Target, a bacterial dTTP/UTP pyrophosphatase: MMPDQPATACPLVLASASPRRAALLAQIGVIPALTLATDIDETPLKGEVPLKGEVPRLLSRRLAQGKADTAIRVLREQSDAPLAAPFILAADTVVAVGRRALPKAETEAEARQCLTLLSGRRHHVWTTVVVIAPDGKRAERIVESAVTFNRMTDLQQEAYIASGEWRGKAGGYAIQGLAAAYIRFLSGSYSNVVGLPLFETAQLLRGLGFRSL

Starting minibinder, 66 residues: QVMSPEELARIMAEVSVKEFGSPGGDEELGYALMRQEDTNEFLSYSQEEQDEMLRKYIEFVKELKQ

A model of the two together, with the target as the first chain:
Amino acid sequence: MMPDQPATACPLVLASASPRRAALLAQIGVIPALTLATDIDETPLKGEVPLKGEVPRLLSRRLAQGKADTAIRVLREQSDAPLAAPFILAADTVVAVGRRALPKAETEAEARQCLTLLSGRRHHVWTTVVVIAPDGKRAERIVESAVTFNRMTDLQQEAYIASGEWRGKAGGYAIQGLAAAYIRFLSGSYSNVVGLPLFETAQLLRGLGFRSL
Amino acid sequence: QVMSPEELARIMAEVSVKEFGSPGGDEELGYALMRQEDTNEFLSYSQEEQDEMLRKYIEFVKELKQ
Repeated sequence: MMPDQPATACPLVLASASPRRAALLAQIGVIPALTLATDIDETPLKGEVPLKGEVPRLLSRRLAQGKADTAIRVLREQSDAPLAAPFILAADTVVAVGRRALPKAETEAEARQCLTLLSGRRHHVWTTVVVIAPDGKRAERIVESAVTFNRMTDLQQEAYIASGEWRGKAGGYAIQGLAAAYIRFLSGSYSNVVGLPLFETAQLLRGLGFRSL
Repeated sequence: QVMSPEELARIMAEVSVKEFGSPGGDEELGYALMRQEDTNEFLSYSQEEQDEMLRKYIEFVKELKQ
């Protein structure tokens, strides 16, 4: 049985459609009262496209901030029984080879491009977490992990593509699935690579007065 | 129990198509089932057996998507 939201905690809104982030929050006993899909085509910017000169670390920050701002706007527009005084949590994950941000893979071609670039290489995963308290105070963390793939043969890459696990994933892979067979090294937190760095998230929540985990 | 490369490939293909390749799939369940059927069995195979498994896996996924 999954734990109920703590009886004394203010409600939390998760500004992410990612089932992985909801599952990660559940690991530390945090169940959002509401989940908002804020990473769809509602942003006026082509949100996942880097600005000129924008490095992956700062891209992750801008996108996470954008998701948090979108969640505020969406909640303000709801007139039915709106949540009173919610915490808002938003996050964005960017997989990078050097200064190059890899896409969230939505097609097999994109997934192949990602695997070709990651195979036999160390890369970085940047997740920015933004938390906004009910009083409007904001806090954020930009969190880095490094992941090293063993060289993947063409056959191994095609088998991974066949799996479908790449769909909708930054960098075209899910560390918690079949790609684990090809990952030689992880520096930093596993949860950061999955999509939400739990240690830093807990620190942000506690620092802003979110009632106990 | 030890599974043959073909047997593992079939089991994993069914999970992949159901949980990652279909509308209504549950990717968290997919990951849990994959751990059960699992990367450790695959990694225990010789390189030749791993290649056989991967080729059969790709074949079975294509068959199931028809």

The site ran along a target helix bearing L155, Q156, E158, A159, A162 and S163, through loop residues from G164 to G177, to a helical patch from L178 to Y182. Target P19, R20 and A23 lay in another helix alongside. All structures and outcomes here came from model predictions, not from experiments. Each variant was built on the reference, the best design so far, and compared with it.

Variant 1 combined S16A and D38T. S16, in binder helix 1, rested against target S163, while D38, in helix 3, had no stable partner. Predicted affinity decreased sharply. A16 still met S163, and binder R35 and F42 gained target E165 and L178, respectively, but binder Y31 left target A174, Q176 and G177. The new packing may not have made up for that loss.

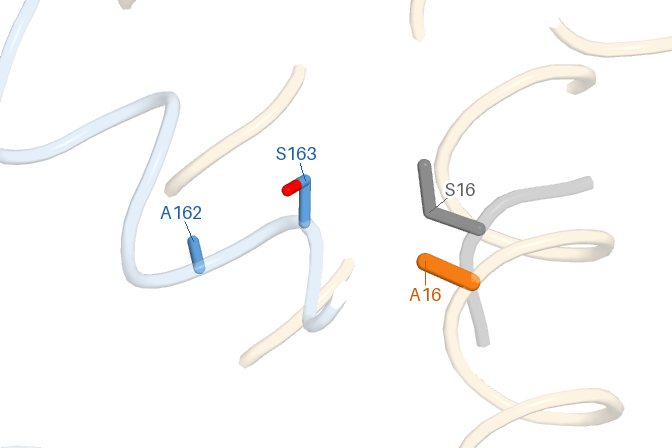
S16A beside target A162 and S163, with the old side chain gray, the new one orange and target residues blue. Only one of the repeated predictions is pictured each time, with dashes for its possible hydrogen bonds; the text counts only contacts that most of the models share.

Variant 2 carried E27A, Y57E and K65M. E27, in helix 2, touched target P19 and formed salt bridges with R20 and K169. In helix 4, Y57 covered target A159 and S163, and K65 grazed A162. Predicted binding was much weaker, and the binder could not be placed reliably. Removing the salt bridges and putting a charge against an alanine were both plausible causes.

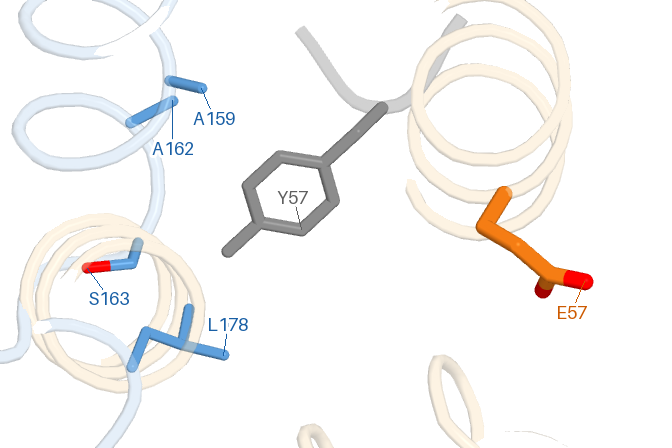
Y57E laid onto the reference pose, with target A159, A162, S163 and L178.

Variant 3 changed helix 4 with L54W, R55K and V61A. L54 had lain against target L155, Q156 and A159, R55 against L155, and V61 against A162. The predicted effect was strongly negative. No dependable pose emerged. A bulky tryptophan and a shorter alanine may have spoiled the fit between the helices.

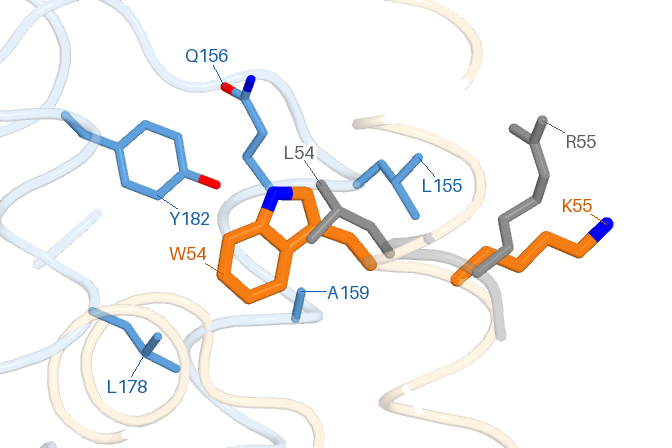
L54W and R55K overlaid on the reference pose, with target L155, Q156, A159, L178 and Y182.

Variant 4 introduced M34N, R35S and Y57L. In the loop after helix 2, M34 contacted target L178 and R35 brushed Q176; Y57 met target A159 and S163. The variant came out far behind in the prediction. Its placement was uncertain, though a polar asparagine would probably be a poorer partner than methionine for the target leucine.

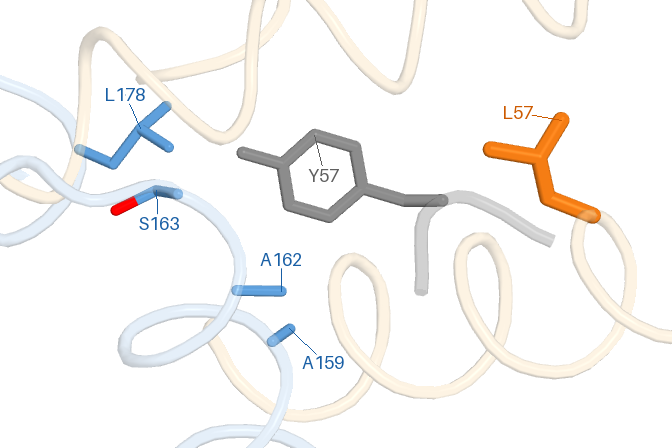
Y57L in the reference pose, near target A159, A162, S163 and L178.

Variant 5 paired S16A, at the contact with target S163, and R35S, at the glancing contact with target Q176. The pair was predicted to diminish binding greatly. With no reliable pose, there were no contacts to explain why.

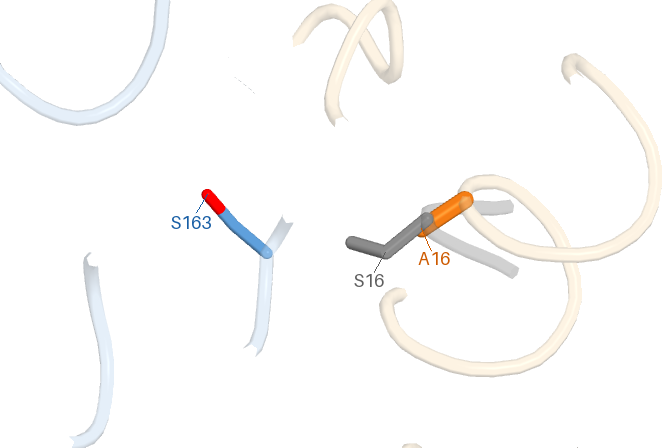
S16A laid onto the reference pose beside target S163.

Variant 6 joined Y31H to D38T. Y31, in helix 2, lay across target E165, A174, Q176 and G177, whereas D38 had no lasting contact. Predicted affinity decreased. Neither new residue held a partner, and binder E27 lost its salt bridges to target R20 and K169. Binder F20 traded target E165 for R167, and binder F42 gained L178. Losing the charge pairing probably contributed.

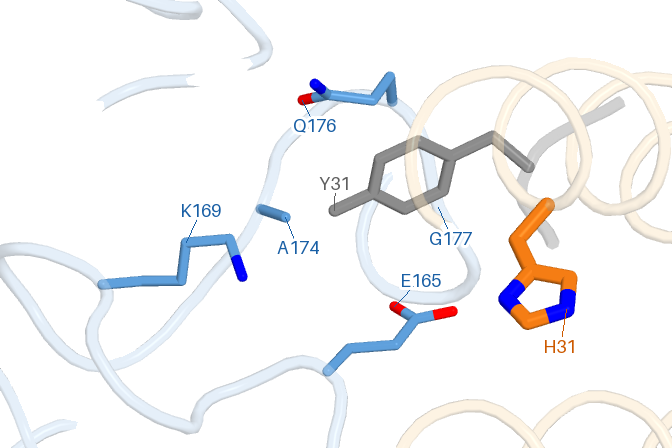
Y31H with target E165, K169, A174, Q176 and G177.

Variant 7 contained S16A and S44K. S16 touched target S163, and S44, in helix 3, made no consistent contact. Predicted binding was far weaker. The complex could not be modelled with confidence, and the cause remained unclear.

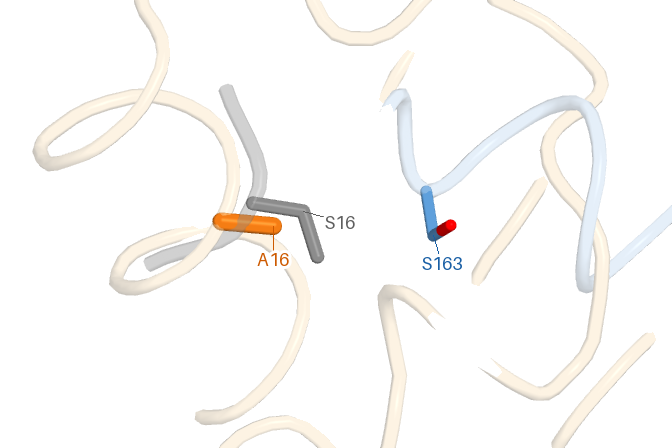
S16A and target S163, overlaid on the reference pose.

Variant 8 combined Y31H and R35S, altering the tyrosine on target E165, A174, Q176 and G177 and the arginine that skimmed Q176. The predicted effect was large and negative. H31 and S35 had no stable partners, and binder E27 again lost its salt bridges. Binder L33 reached target E165 and M34 reached G177, apparently too little compensation.

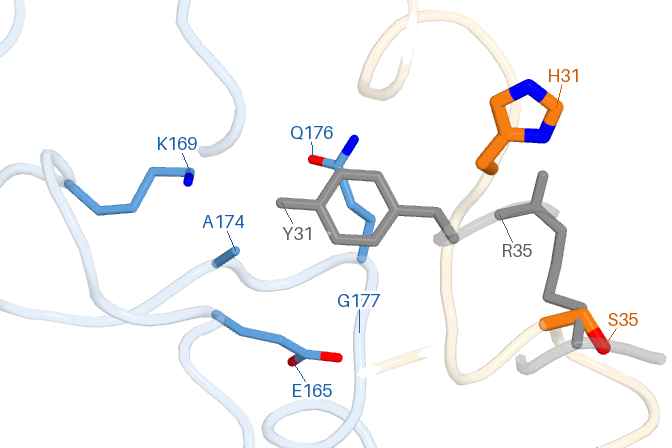
Y31H and R35S near target E165, K169, A174, Q176 and G177.

Variant 9 brought together R35S, D38T and Y57L. R35 had grazed target Q176, D38 had no regular partner, and Y57 had covered target A159 and S163. Predicted affinity increased greatly, and this became the reference, with all three mutations carried forward. L57 kept the tyrosine's contacts, while S35 and T38 had no steady ones. Hydrogen bonds appeared from binder S16 to the backbone of target A162 and S163, and from binder Y31 to the backbone of E165. The smaller side chains may have let the binder settle closer. Each mutation had already appeared in a losing variant, so none could take the credit alone.

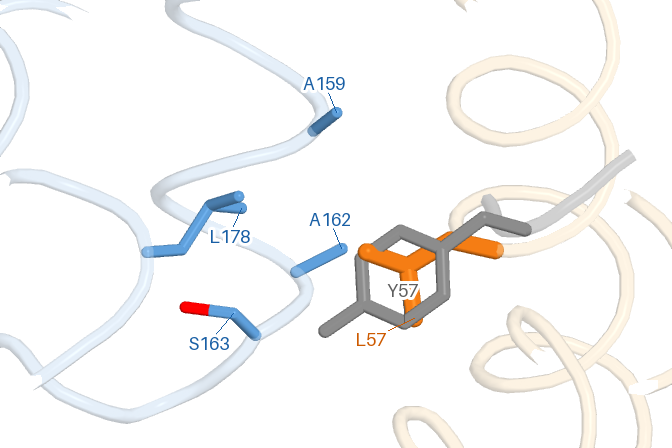
Y57L beside target A159, A162, S163 and L178.

Variant 10 added G21S, Y31H and Y45L. G21, in helix 1, just reached target R167, and the loop residue Y45 had no stable contact. Y31 now lay against target E165, K169, A174 and Q176, hydrogen bonding to K169 and the E165 backbone. The variant fell far behind in the prediction and had no trustworthy pose. Replacing glycine or Y45 might have disturbed the binder's own fold, but the three effects could not be separated.

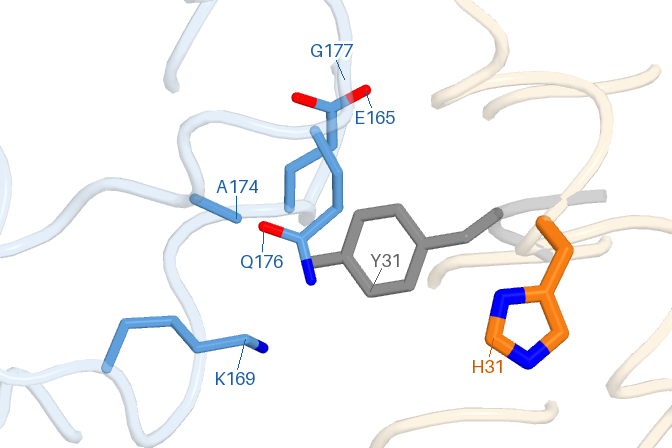
Y31H placed in the reference pose, with target E165, K169, A174, Q176 and G177.

Variant 11 made V2I and M3L in the N-terminal loop, where neither residue regularly met the target. Predicted binding was much weaker. The new residues also lacked partners, yet binder Y31 lost its bond to the target E165 backbone, L57 lost target A159, and K65 lost a salt bridge to target E108. The contacts did not explain how such mild mutations did this.

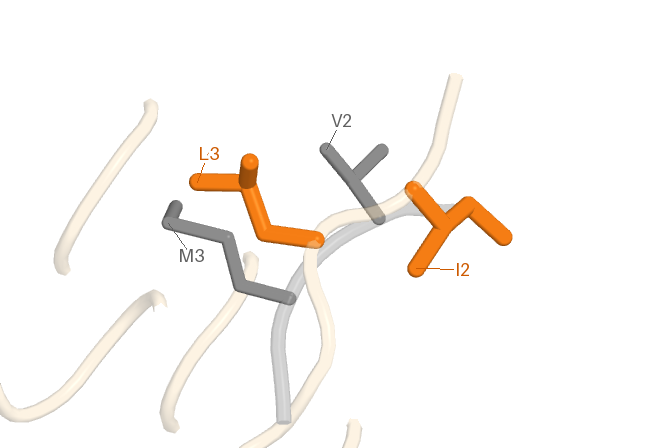
V2I and M3L, with no target residue near enough to be drawn.

Variant 12 carried E28K, M34L and L54Q. E28, in helix 2, brushed target A23; M34 lightly touched target E165, Q176 and G177; and L54 sat on target L155, Q156 and A159. Predicted affinity decreased steeply. Q54 kept that packing and hydrogen bonded to target Y182, and binder T39 engaged target G177 and the L178 backbone. However, K28 and L34 held no partners, and binder Y31 lost target K169 and its bond to E165. The losses on the target loop may have outweighed the new bonds.

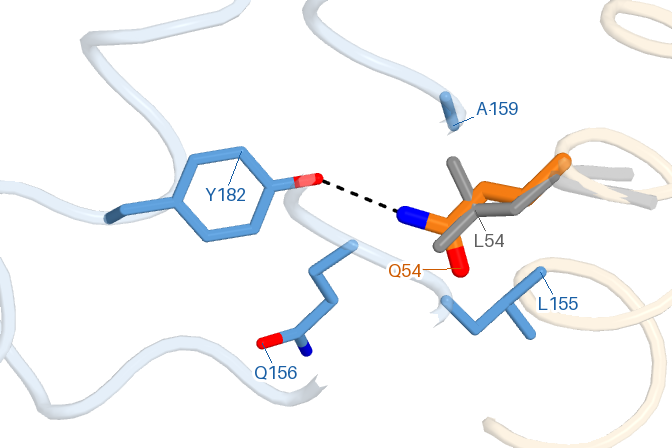
L54Q with target L155, Q156, A159 and Y182.

Variant 13 paired R55N and V61M, at the helix 4 contacts with target L155 and A162, respectively. These were predicted to diminish binding severely, and no convincing pose was found. Asparagine may have been too short to pack as arginine had, or methionine too long for valine's place.

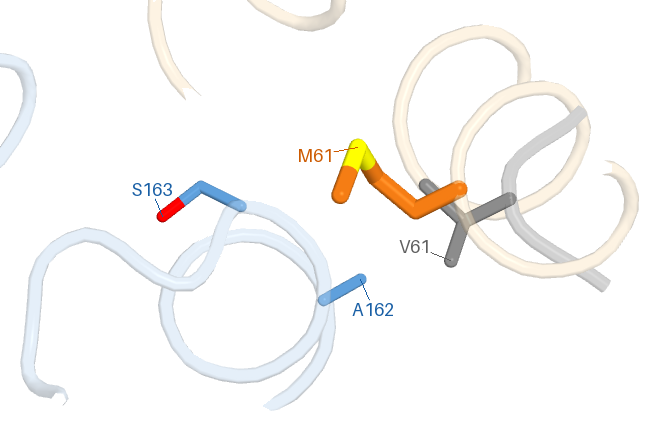
V61M beside target A162 and S163.

Variant 14 introduced G21S, Y31F and L57F. G21 skimmed target R167, Y31 packed along the target loop with bonds to E165 and K169, and L57 met target A159 and S163. The predicted effect was strongly negative. S21 and F57 kept their contacts, but F31 had no lasting one. Binder E27 lost its salt bridges, and binder S16 its bond to target A162. A ring unable to hydrogen bond may have suited the charged loop poorly, although bulk at position 57 could also have mattered.

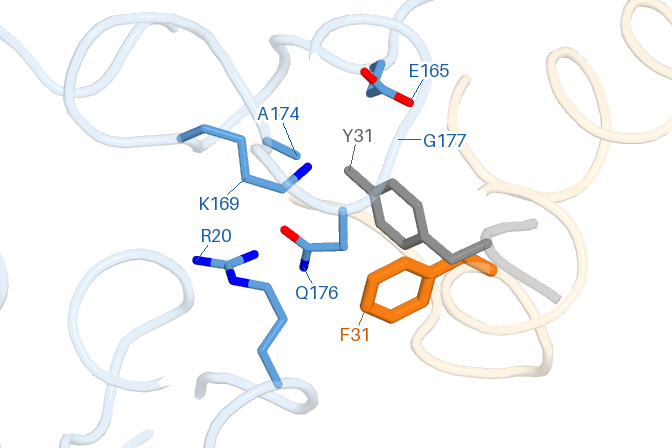
Y31F among target R20, E165, K169, A174, Q176 and G177.

Variant 15 combined F20Q, F42Y and Q47D. F20, in helix 1, lay on target G164 and E165; F42, in helix 3, on target L178 and A181; and Q47, in helix 4, grazed target Q156. Predicted binding was far weaker. The binder shifted, leaving Q20 and D47 without partners, while Y42 kept A181, lost L178 and hydrogen bonded to target Y182. Binder E27 lost its salt bridges and Y31 its bond to target E165. Making both phenylalanine sites more polar probably unsettled the packing.

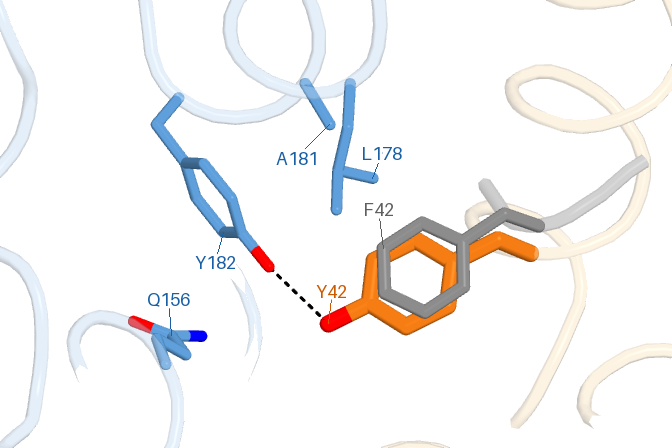
F42Y with target Q156, L178, A181 and Y182.

Variant 16 paired S16A and Y31H. S16 touched target S163 and bonded to the backbone of A162 and S163. Y31 contacted target E165, K169, A174 and Q176, bonding to the first two. The variant came out ahead in the prediction and became the reference, keeping both mutations. A16 retained only the packing on S163, and H31 both touched and hydrogen bonded to K169. Binder K65 no longer sat close to the like charge of target R167. Less repulsion and alanine's preference for helices may have helped. Both mutations had appeared in losing variants, so their effect seemed to depend on the surrounding sequence.

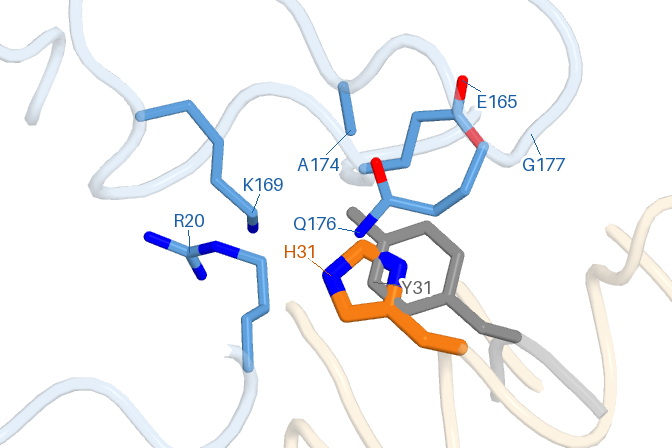
Y31H near target R20, E165, K169, A174, Q176 and G177.

Variant 17 made M34G, S35Y and V61M. M34 had rested on target E165, S35 had brushed target Q176, and V61 had met target A162. Predicted affinity decreased greatly. Y35 spread over target E165, Q176 and G177, and M61 kept A162, but G34 had no stable contact, and binder E27 and H31 both lost target K169. A more flexible loop bearing a large ring may have drawn helix 2 away from that lysine.

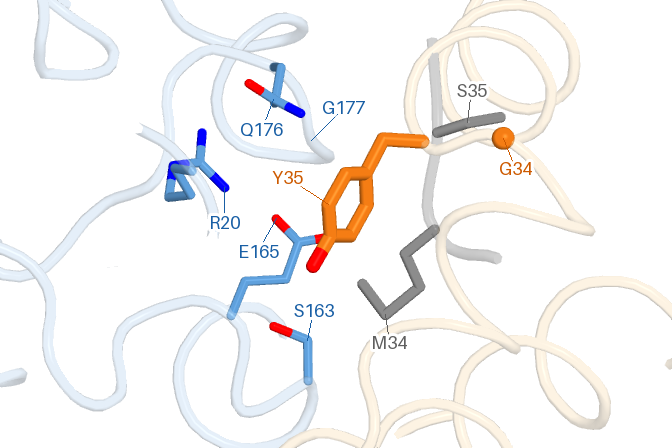
S35Y and M34G with target R20, S163, E165, Q176 and G177.

The best design was variant 16, carrying S16A, Y31H, R35S, D38T and Y57L. It stood far ahead of the start in the prediction, with a confidently modelled interface.

Final sequence: QVMSPEELARIMAEVAVKEFGSPGGDEELGHALMSQETTNEFLSYSQEEQDEMLRKLIEFVKELKQ

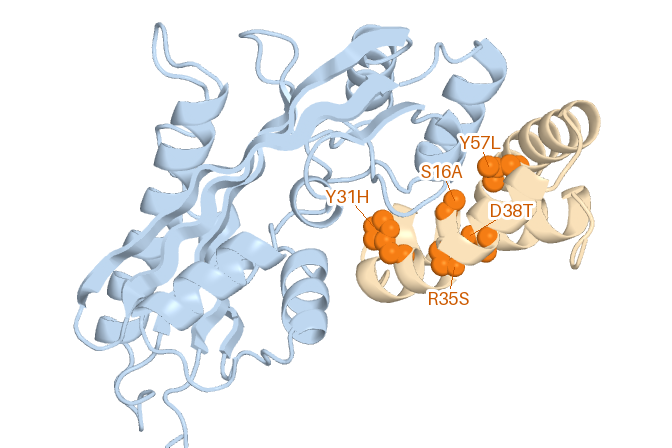
The whole final complex, with the target pale blue, the binder pale orange and side chains that differ from the start as orange spheres.

The predictions favored a binder with a largely aliphatic face, L54, L57, I58 and V61, against the target helix from L155 to S163, supported by binder D51 and R55. They favored phenylalanine at binder position 20, over target G164 and E165, and at 42, over target L178 and A181. Nearby, binder T39 bonded to the backbone of target G177 and L178, and binder L43 touched A181. A small side chain at position 16 fitted against target S163. The preferred polar contacts were a glutamate at 27 for target R20 and K169, a ring at 31 able to hydrogen bond to K169, and a lysine at 65 for target E108.

The clearest thing to avoid was disturbing binder E27, since every variant that lost one of its salt bridges had weaker predicted binding. The predictions also went against combinations that put tryptophan or glutamine at 54, resized V61, replaced M34 or G21, or made the two phenylalanines more polar. No mutation was tested alone, so these preferences applied to combinations, and a new hydrogen bond did not reliably make up for contacts lost elsewhere.